# Reading the interface between a minibinder and a DksA/TraR zinc finger protein

The target was a bacterial zinc finger DksA/TraR C4-type domain-containing protein.

Target sequence: MDKKLTKTFIDSQKERLEKDLKKILQQIEDLKKDDPFSDPDHASDNAAVDTDVREQVGHDTIEAQIKDLNRKTNDIKAALGRIEKNKYGHCEKCGKVVPLARLKLIPEAQYCVACEAKLRQ

Starting binder sequence: QSLYDILYRIVREVRDRNGRGISAEDLFIRAVARAEREMPGIEADDERFVDVLIRAIERVLNQ

Backbone model:
């Protein structure tokens, strides 16, 4: 008989995923406020080259952080979608149940261990 | 030597080689690859194996 995730566990994972999504979305908004290029006083400013380089590095750093956070929000949203479709906890490649401990560590996990390992070869 | 002791060593070595910024998922998958080479025939999706590996990862990430 195939092992099946309980509704209680899936509900707790849903709450965790929703909390994580809200936190990450807030982090993205906070990072956008810290971006040097978002400052109205910066627009059209022909400040010294050193100032422009510093602001460009700050912008590039924040942009990279936002990209990583956006990727994580996409993974979380996809996991929430799998919960809605009653597919949560099943590998997207082979359909086998993802080990419980893996889901506890990585609630947004898309693949079982074997399929994830093959993807990274 | 227990499975936990072996996996804790493997996880620590993978973390040290890849740096403190390694994600839990990257650490997990790399540790599986290392464990499969050291212990041929392990079942990567075996529940006990995954449970012990996750405990080792959590310990290493809290260091």
């Amino acid at each position: 008989m195939d092992k099946k995730l309980t509704k209680t566990f899936i509900d707790s994972q849903k709450e965790r995923l929703e909390k994580d999504l809200k936190k990450i979305l807030q982090q993205i908004e906070d990072l956008k406020k810290d971006d040097p290029f978002s400052d109205p006083d910066h627009a059209s400013d022909n400040a010294a080259v050193d100032t422009d380089v510093r602001e460009q590095v700050g912008h590039d750093t924040i942009e990279a952080q936002i990209k990583d956070l956006n990727r994580k929000t996409n993974d979380i949203k996809a996991a929430l979608g799998r919960i809605e479709k009653n597919k949560y906890g099943h590998c997207e490649k082979c359909g086998k149940v993802v080990p419980l401990a893996r889901l506890k560590l990585i609630p947004e996990a898309q693949y079982c261990v074997a399929c994830e390992a093959k993807l990274r070869q | 030597q227990s499975l936990y002791d072996i996996l804790y060593r493997i996880v620590r070595e993978v973390r040290d080689r890849n740096g403190r910024g390694i994600s839990a998922e990257d650490l997990f998958i790399r540790a599986v690859a290392r464990a499969e080479r050291e212990m041929p025939g392990i079942e990567a999706d075996d529940e006990r194996f995954v449970d012990v590996l996750i405990r080792a990862i959590e310990r290493v990430l809290n260091q």

All structures and binding effects described here were computed, and none was tested by experiment.

## Where the binder's helices meet the target

Binding by the I29F/V50F variant was predicted to trail that of the starting design, which served as the reference until a variant improved on it. Ile29, on the binder's helix 2, had rested against target Glu116, Ala117 and Arg120, while Val50, on helix 3, had met target Pro99 and Ala101. With phenylalanine at both positions, the binder could not be placed reliably. The rings may have been too bulky, though neither could be blamed individually.

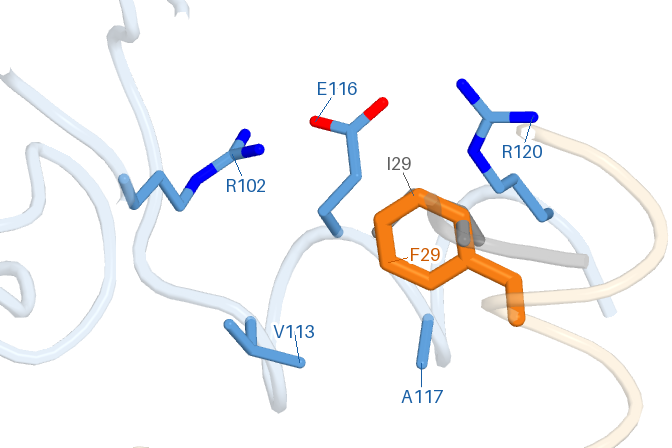
I29F, with the old side chain in gray, the new one in orange, and target Arg102, Val113, Glu116, Ala117 and Arg120 in blue. Each close-up shows one of several predicted models, with close polar atoms joined by dashes; the discussion ignores those that don't recur across predictions.

With A24G/E47D, the binder was modeled to hold the target more loosely. Binder Ala24 had leaned on target Leu105, and binder Glu47 had only grazed target Leu100. The variant gave no dependable bound structure. Glycine tends to destabilize helices and aspartate has a shorter reach than glutamate, so either mutation could have contributed.

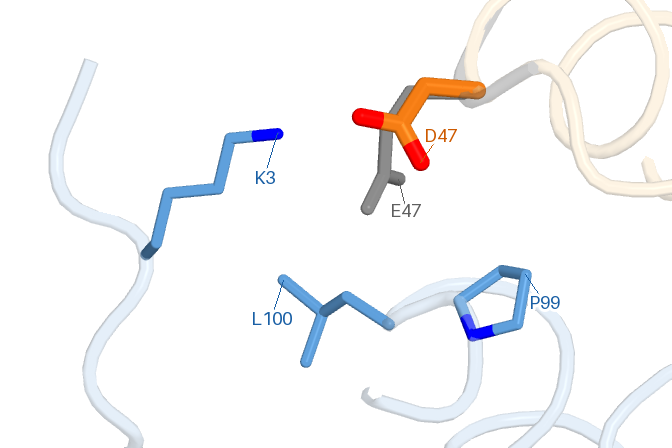
E47D near target Lys3, Pro99 and Leu100.

## The face of helix 2

The binder bearing F28D/E47F was expected to stick far worse than the reference. Its Phe28 had lain against target Arg102 and Val113, with its Glu47 at the margin by target Leu100, and the new binding geometry was uncertain. Aspartate might seem a natural partner for arginine, but it offers little nonpolar surface to a neighboring valine. That was one plausible cost, and the new ring at position 47 was another.

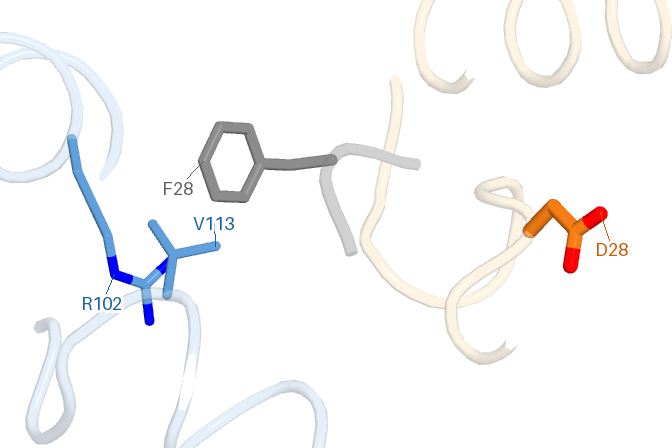
F28D, with the variant laid onto the earlier design's pose beside target Arg102 and Val113.

Given F28M alone, the binder was predicted to bind far better, and this variant became the reference. Binder Met28 kept the contact that phenylalanine had made with target Arg102, but in this model it lacked the one with Val113. The contacts alone did not explain so large a gain. Perhaps a flexible, still hydrophobic side chain fitted along the arginine more comfortably than a rigid ring.

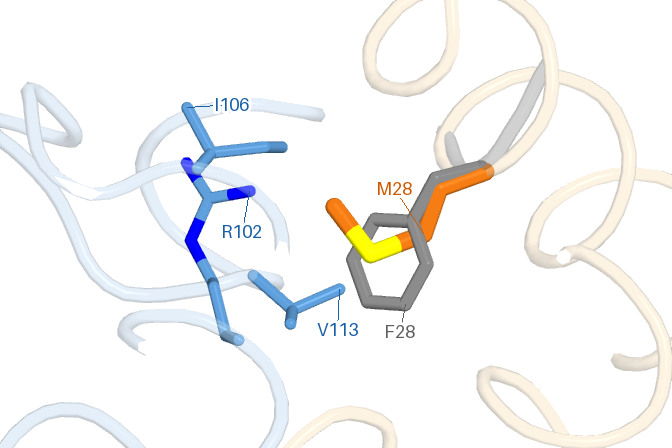
F28M among target Arg102, Ile106 and Val113.

Computed binding by the E25R variant fell far behind that of the new reference. Binder Glu25 had formed salt bridges with target Arg102 and Arg120 and touched Ile106, despite lying close to the like-charged Glu116. After the charge reversal, no convincing complex emerged. Repulsion between the new arginine and those of the target was the likely cause.

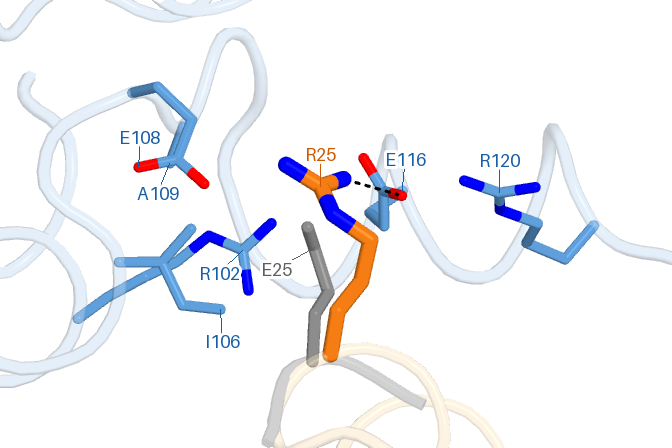
E25R surrounded by target residues including Arg102, Ile106, Glu116 and Arg120.

With V32Y/D51I, the modeled grip on the target tightened, and both mutations were carried forward. Binder Val32 had reached only target Val113, whereas Tyr32 extended over Ala114 and Ala117 as well. Binder position 51 skimmed target Ala101 before and after. In the binder's loop, Asp45 gained a salt bridge to target Lys96 while losing contact with Pro99 and Cys112, and binder Ala44 parted from target Val113. A broad ring covering small nonpolar side chains was an appealing explanation, but the tyrosine was never tested alone.

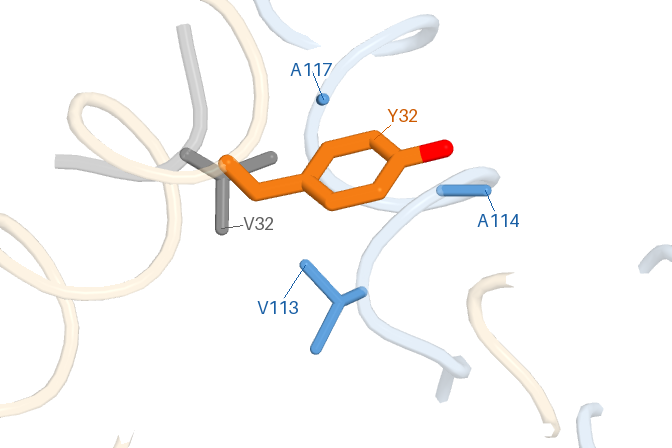
V32Y beside target Val113, Ala114 and Ala117.

## The target's stretch from Pro99 to Leu105

The binder bearing A24K/I51F was predicted to stick less well than the reference. Its Lys24 lay against target Leu105, which Ala24 had only brushed in the reference, and its Phe51 remained as marginal to target Ala101 as isoleucine had been. These contacts gave no clear reason for the decline.

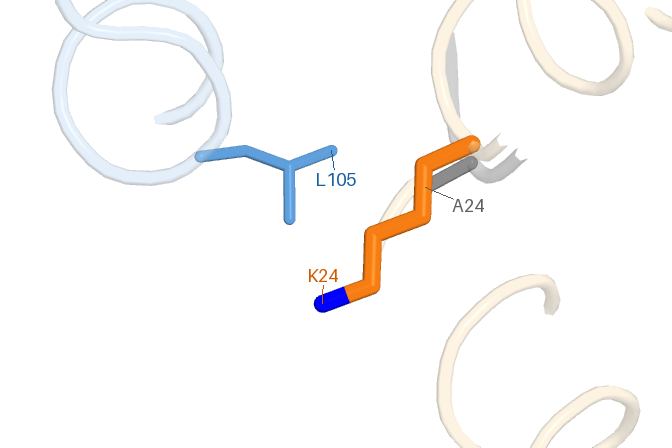
A24K next to target Leu105.

Given I54Y, the binder was expected to bind far worse. Ile54, on its helix 3, had sat against target Ala101 and Leu105. Tyrosine kept Ala101, lost Leu105, and both touched and hydrogen-bonded to target Arg102, with the whole binder docked differently. The shift suggested that this nonpolar patch could not take a large ring in the original arrangement, and that a new hydrogen bond was poor compensation.

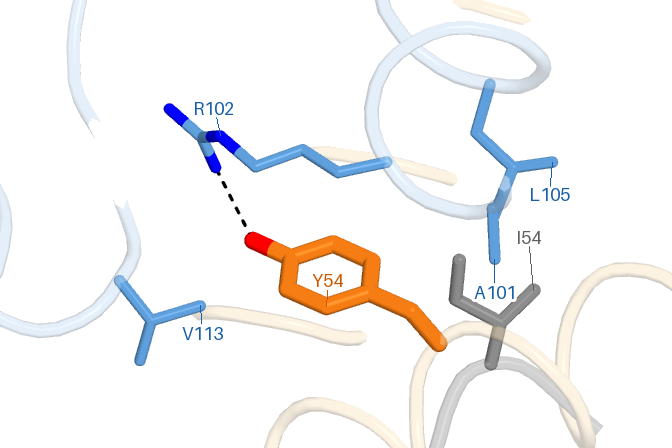
I54Y with target Ala101, Arg102, Leu105 and Val113.

Predicted binding by the E47Y variant lagged far behind that of the reference. Although peripheral in the starting design, binder Glu47 by now nestled against target Pro99 and Leu100 and hydrogen-bonded to the backbone of Leu100 and Ala101. The tyrosine variant had no trustworthy placement. A carboxylate is well suited to accepting hydrogen bonds from backbone amides, and a bulky phenol probably could not take over that role.

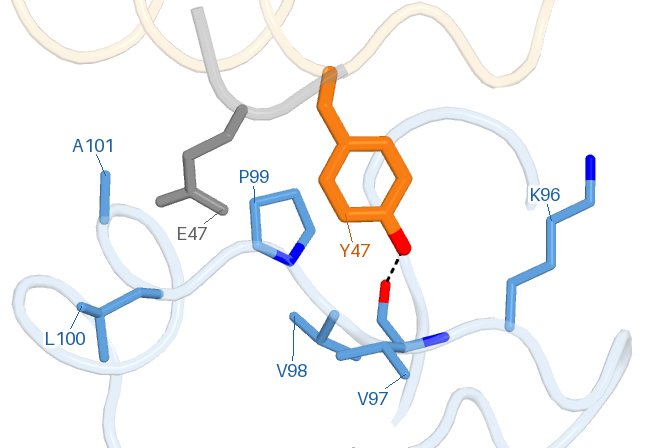
E47Y alongside the target segment from Lys96 to Ala101.

With I51E/A24 unchanged beside I54A, that is, in the I51E/I54A variant, the binder was computed to bind more tightly, making this the new reference. Binder Ala54 still met target Ala101 and Leu105, and binder Glu51, like the isoleucine before it, hardly reached Ala101. A smaller residue at 54 may have let the helix settle more easily, or glutamate may have suited the peripheral position 51, but the pairing left this open.

Contacts also shifted elsewhere. Binder Glu25 and Ala44 picked up target Glu116 and Val113, respectively, and binder Arg30 drew near the like-charged target Arg120. Binder Met28 gave up a contact with target Val113 present in the previous reference, while binder Tyr32 left target Ala114 and binder Asp45 no longer rested on target Lys96.

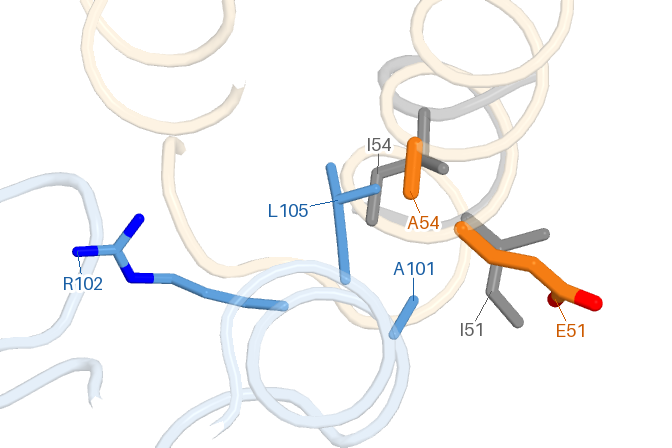
I51E/I54A facing target Ala101, Arg102 and Leu105.

## Around the target's arginines and Pro99

The binder bearing E25N was predicted to stick about as well as the reference, which stayed unchanged. Its Asn25 lost glutamate's salt bridges to target Arg102 and Arg120, but kept contact with Ile106 and hydrogen-bonded to Arg102 and Glu116. Those bonds, together with relief from repulsion by target Glu116, may have balanced the loss. A negative charge thus appeared dispensable here, even though arginine had been costly.

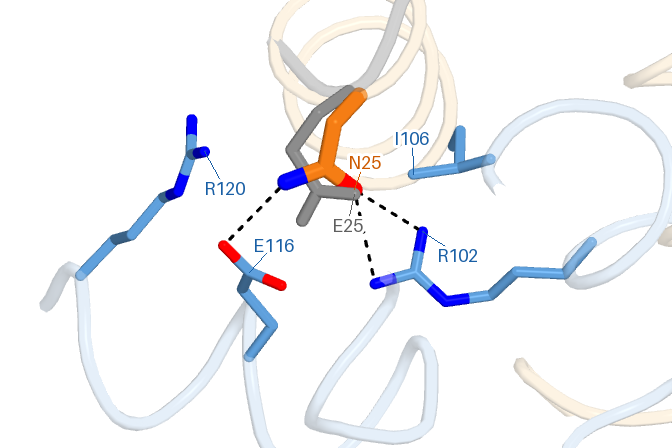
E25N among target Arg102, Ile106, Glu116 and Arg120.

Given V50E, the binder was modeled to bind far worse. Its Val50 had been tucked against target Pro99, Ala101 and Arg102. Glutamate kept Pro99, lost Ala101, formed a salt bridge with Arg102 and reached Val113, hydrogen-bonding to its backbone. Among other shifts, binder Glu25 lost its salt bridge to target Arg120. The new polar bonds looked attractive, but probably did not repay the cost of putting a longer, charged side chain in a snug site.

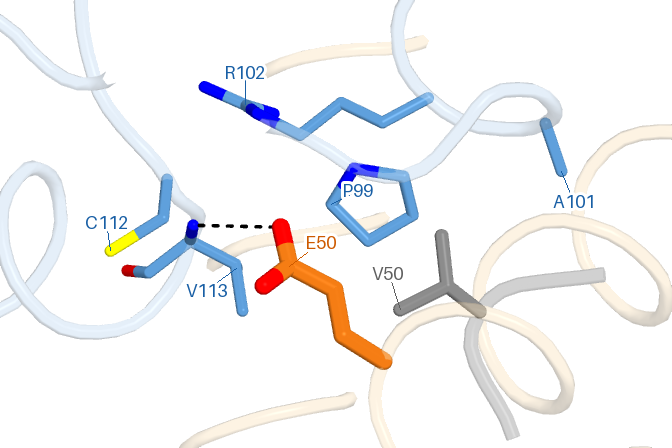
V50E with target Pro99, Ala101, Arg102, Cys112 and Val113.

Binding by the E47L/V50F variant was computed to fall far short of the reference. Binder Leu47 touched target Met1, Lys3 and Pro99, but could not make glutamate's hydrogen bond to the Leu100 backbone. Binder Phe50 kept target Pro99 and traded Ala101 and Arg102 for Val113. Either the missing bond or the altered fit could have been responsible, and added contacts from binder Met28 and Tyr32 did not rescue the design.

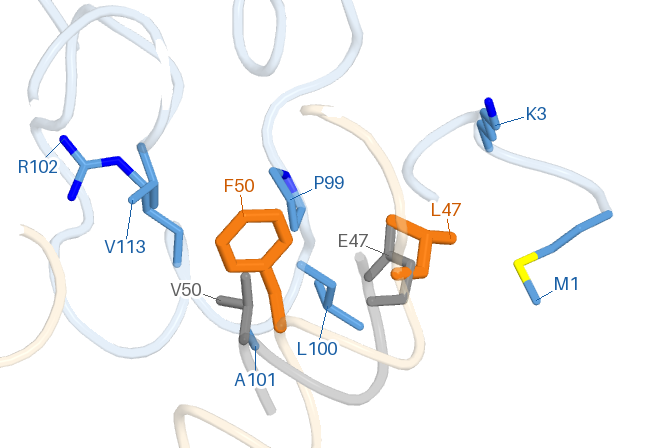
E47L/V50F near target Met1, Lys3, Pro99 through Arg102, and Val113.

With D26K/E47F, the predicted hold on the target was far looser. Binder Asp26 had formed a salt bridge with target Arg120, which lysine scarcely reached. Binder Phe47 stayed against target Pro99 but lacked the hydrogen bond to the Leu100 backbone. Each mutation removed a polar interaction, so their costs could not be separated.

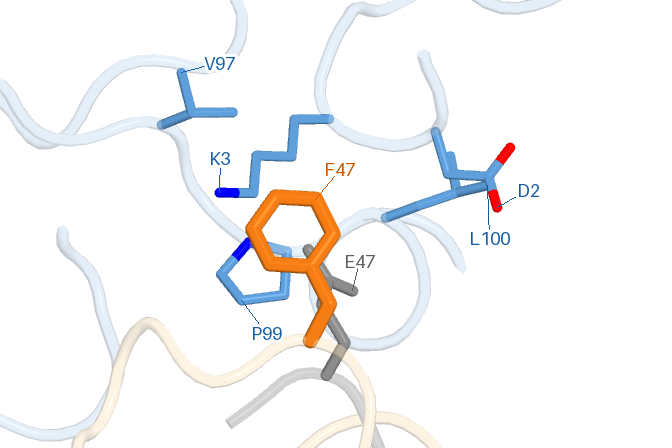
E47F near target Asp2, Lys3, Val97, Pro99 and Leu100.

## The binder's loop and its flanking helices

The binder bearing A44M/A54W was expected to stick far worse than the reference. Its Ala44 had fitted against target Val113 and Ala114, and its Ala54 against target Ala101 and Leu105. With both enlarged, the modeling found no reliable bound arrangement. Crowding was a reasonable guess, consistent with the earlier tyrosine at 54, though the methionine could also have played a part.

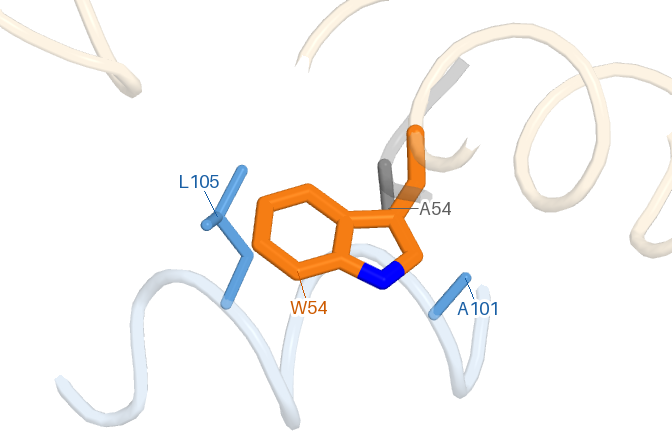
A54W beside target Ala101 and Leu105.

Given D45W/A54L, the binder was predicted to bind far more weakly. Its Asp45 had touched target Pro99, Cys112 and Val113 and hydrogen-bonded to the backbone of Val113 and Ala114. Those last residues begin a helix, where exposed amides welcome a carboxylate. Tryptophan lost all of this and met only target Lys96. Binder Leu54 retained target Ala101 and Leu105, although binder Val50 slipped off Ala101. The contacts pointed toward the loop mutation, without excluding a cost from the leucine.

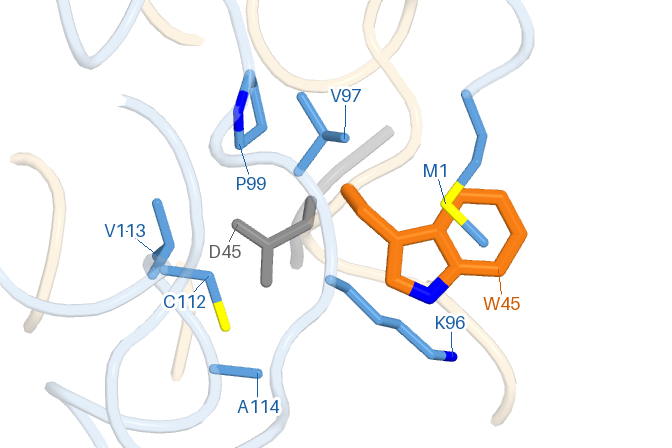
D45W with target residues including Lys96, Pro99, Cys112, Val113 and Ala114.

Modeled binding by the I29V variant resembled that of the reference, and the mutation was not kept. Binder Val29 lost isoleucine's contact with target Val113 but still met Glu116, Ala117 and Arg120. Other contacts shifted too, with binder Asp45 gaining a salt bridge to target Lys96. The shorter branched side chain apparently covered enough of the target helix.

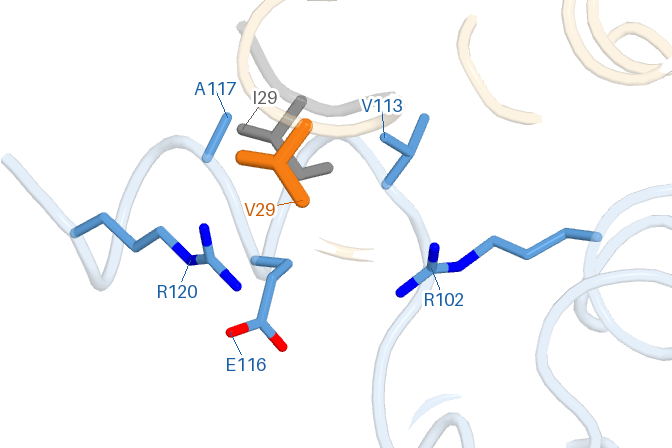
I29V facing target Arg102, Val113, Glu116, Ala117 and Arg120.

## The whole interface

The best design of the series carried F28M/V32Y/D51E/I54A relative to the start. It was predicted to bind far better than the starting design, and its interface was modeled with confidence.

Final binder sequence: QSLYDILYRIVREVRDRNGRGISAEDLMIRAYARAEREMPGIEADDERFVEVLARAIERVLNQ

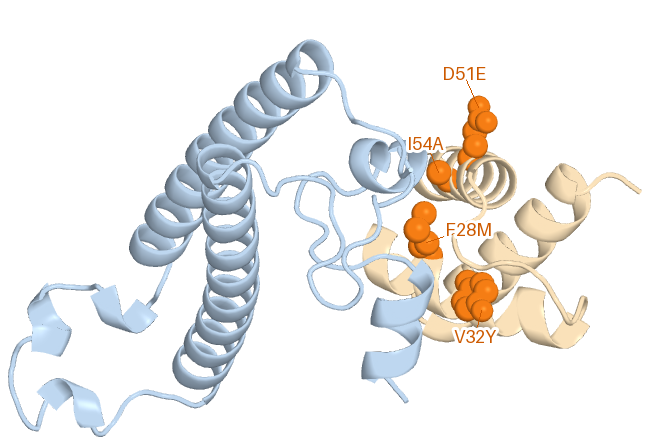
The final complex, with the target in pale blue, the binder in pale orange and the side chains that differ from the start as orange spheres.

On the binder's helix 2, the predictions favored methionine at 28 against target Arg102, the only gain traced to a single mutation. Position 25 accepted glutamate or asparagine beside the target's arginines, and position 29 accepted isoleucine or valine. Aspartate at 26, paired with target Arg120, and tyrosine at 32, over target Val113 and Ala117, also appeared useful, though that evidence came from double mutations.

In the binder's loop and helix 3, the predictions favored Asp45 and Glu47 as hydrogen-bond partners for the target backbone, along with compact nonpolar residues: valine at 50 and, less certainly, alanine at 44 and 54. They argued against arginine at 25, glutamate at 50, and large aromatic rings at 47 and 54. Rings at 29, 45 and 50 were also suspect, although each was tried only alongside another mutation. Overall, the modeled target preferred a close fit with its backbone hydrogen bonds intact, and a bigger side chain or an extra polar bond was no guarantee of improvement.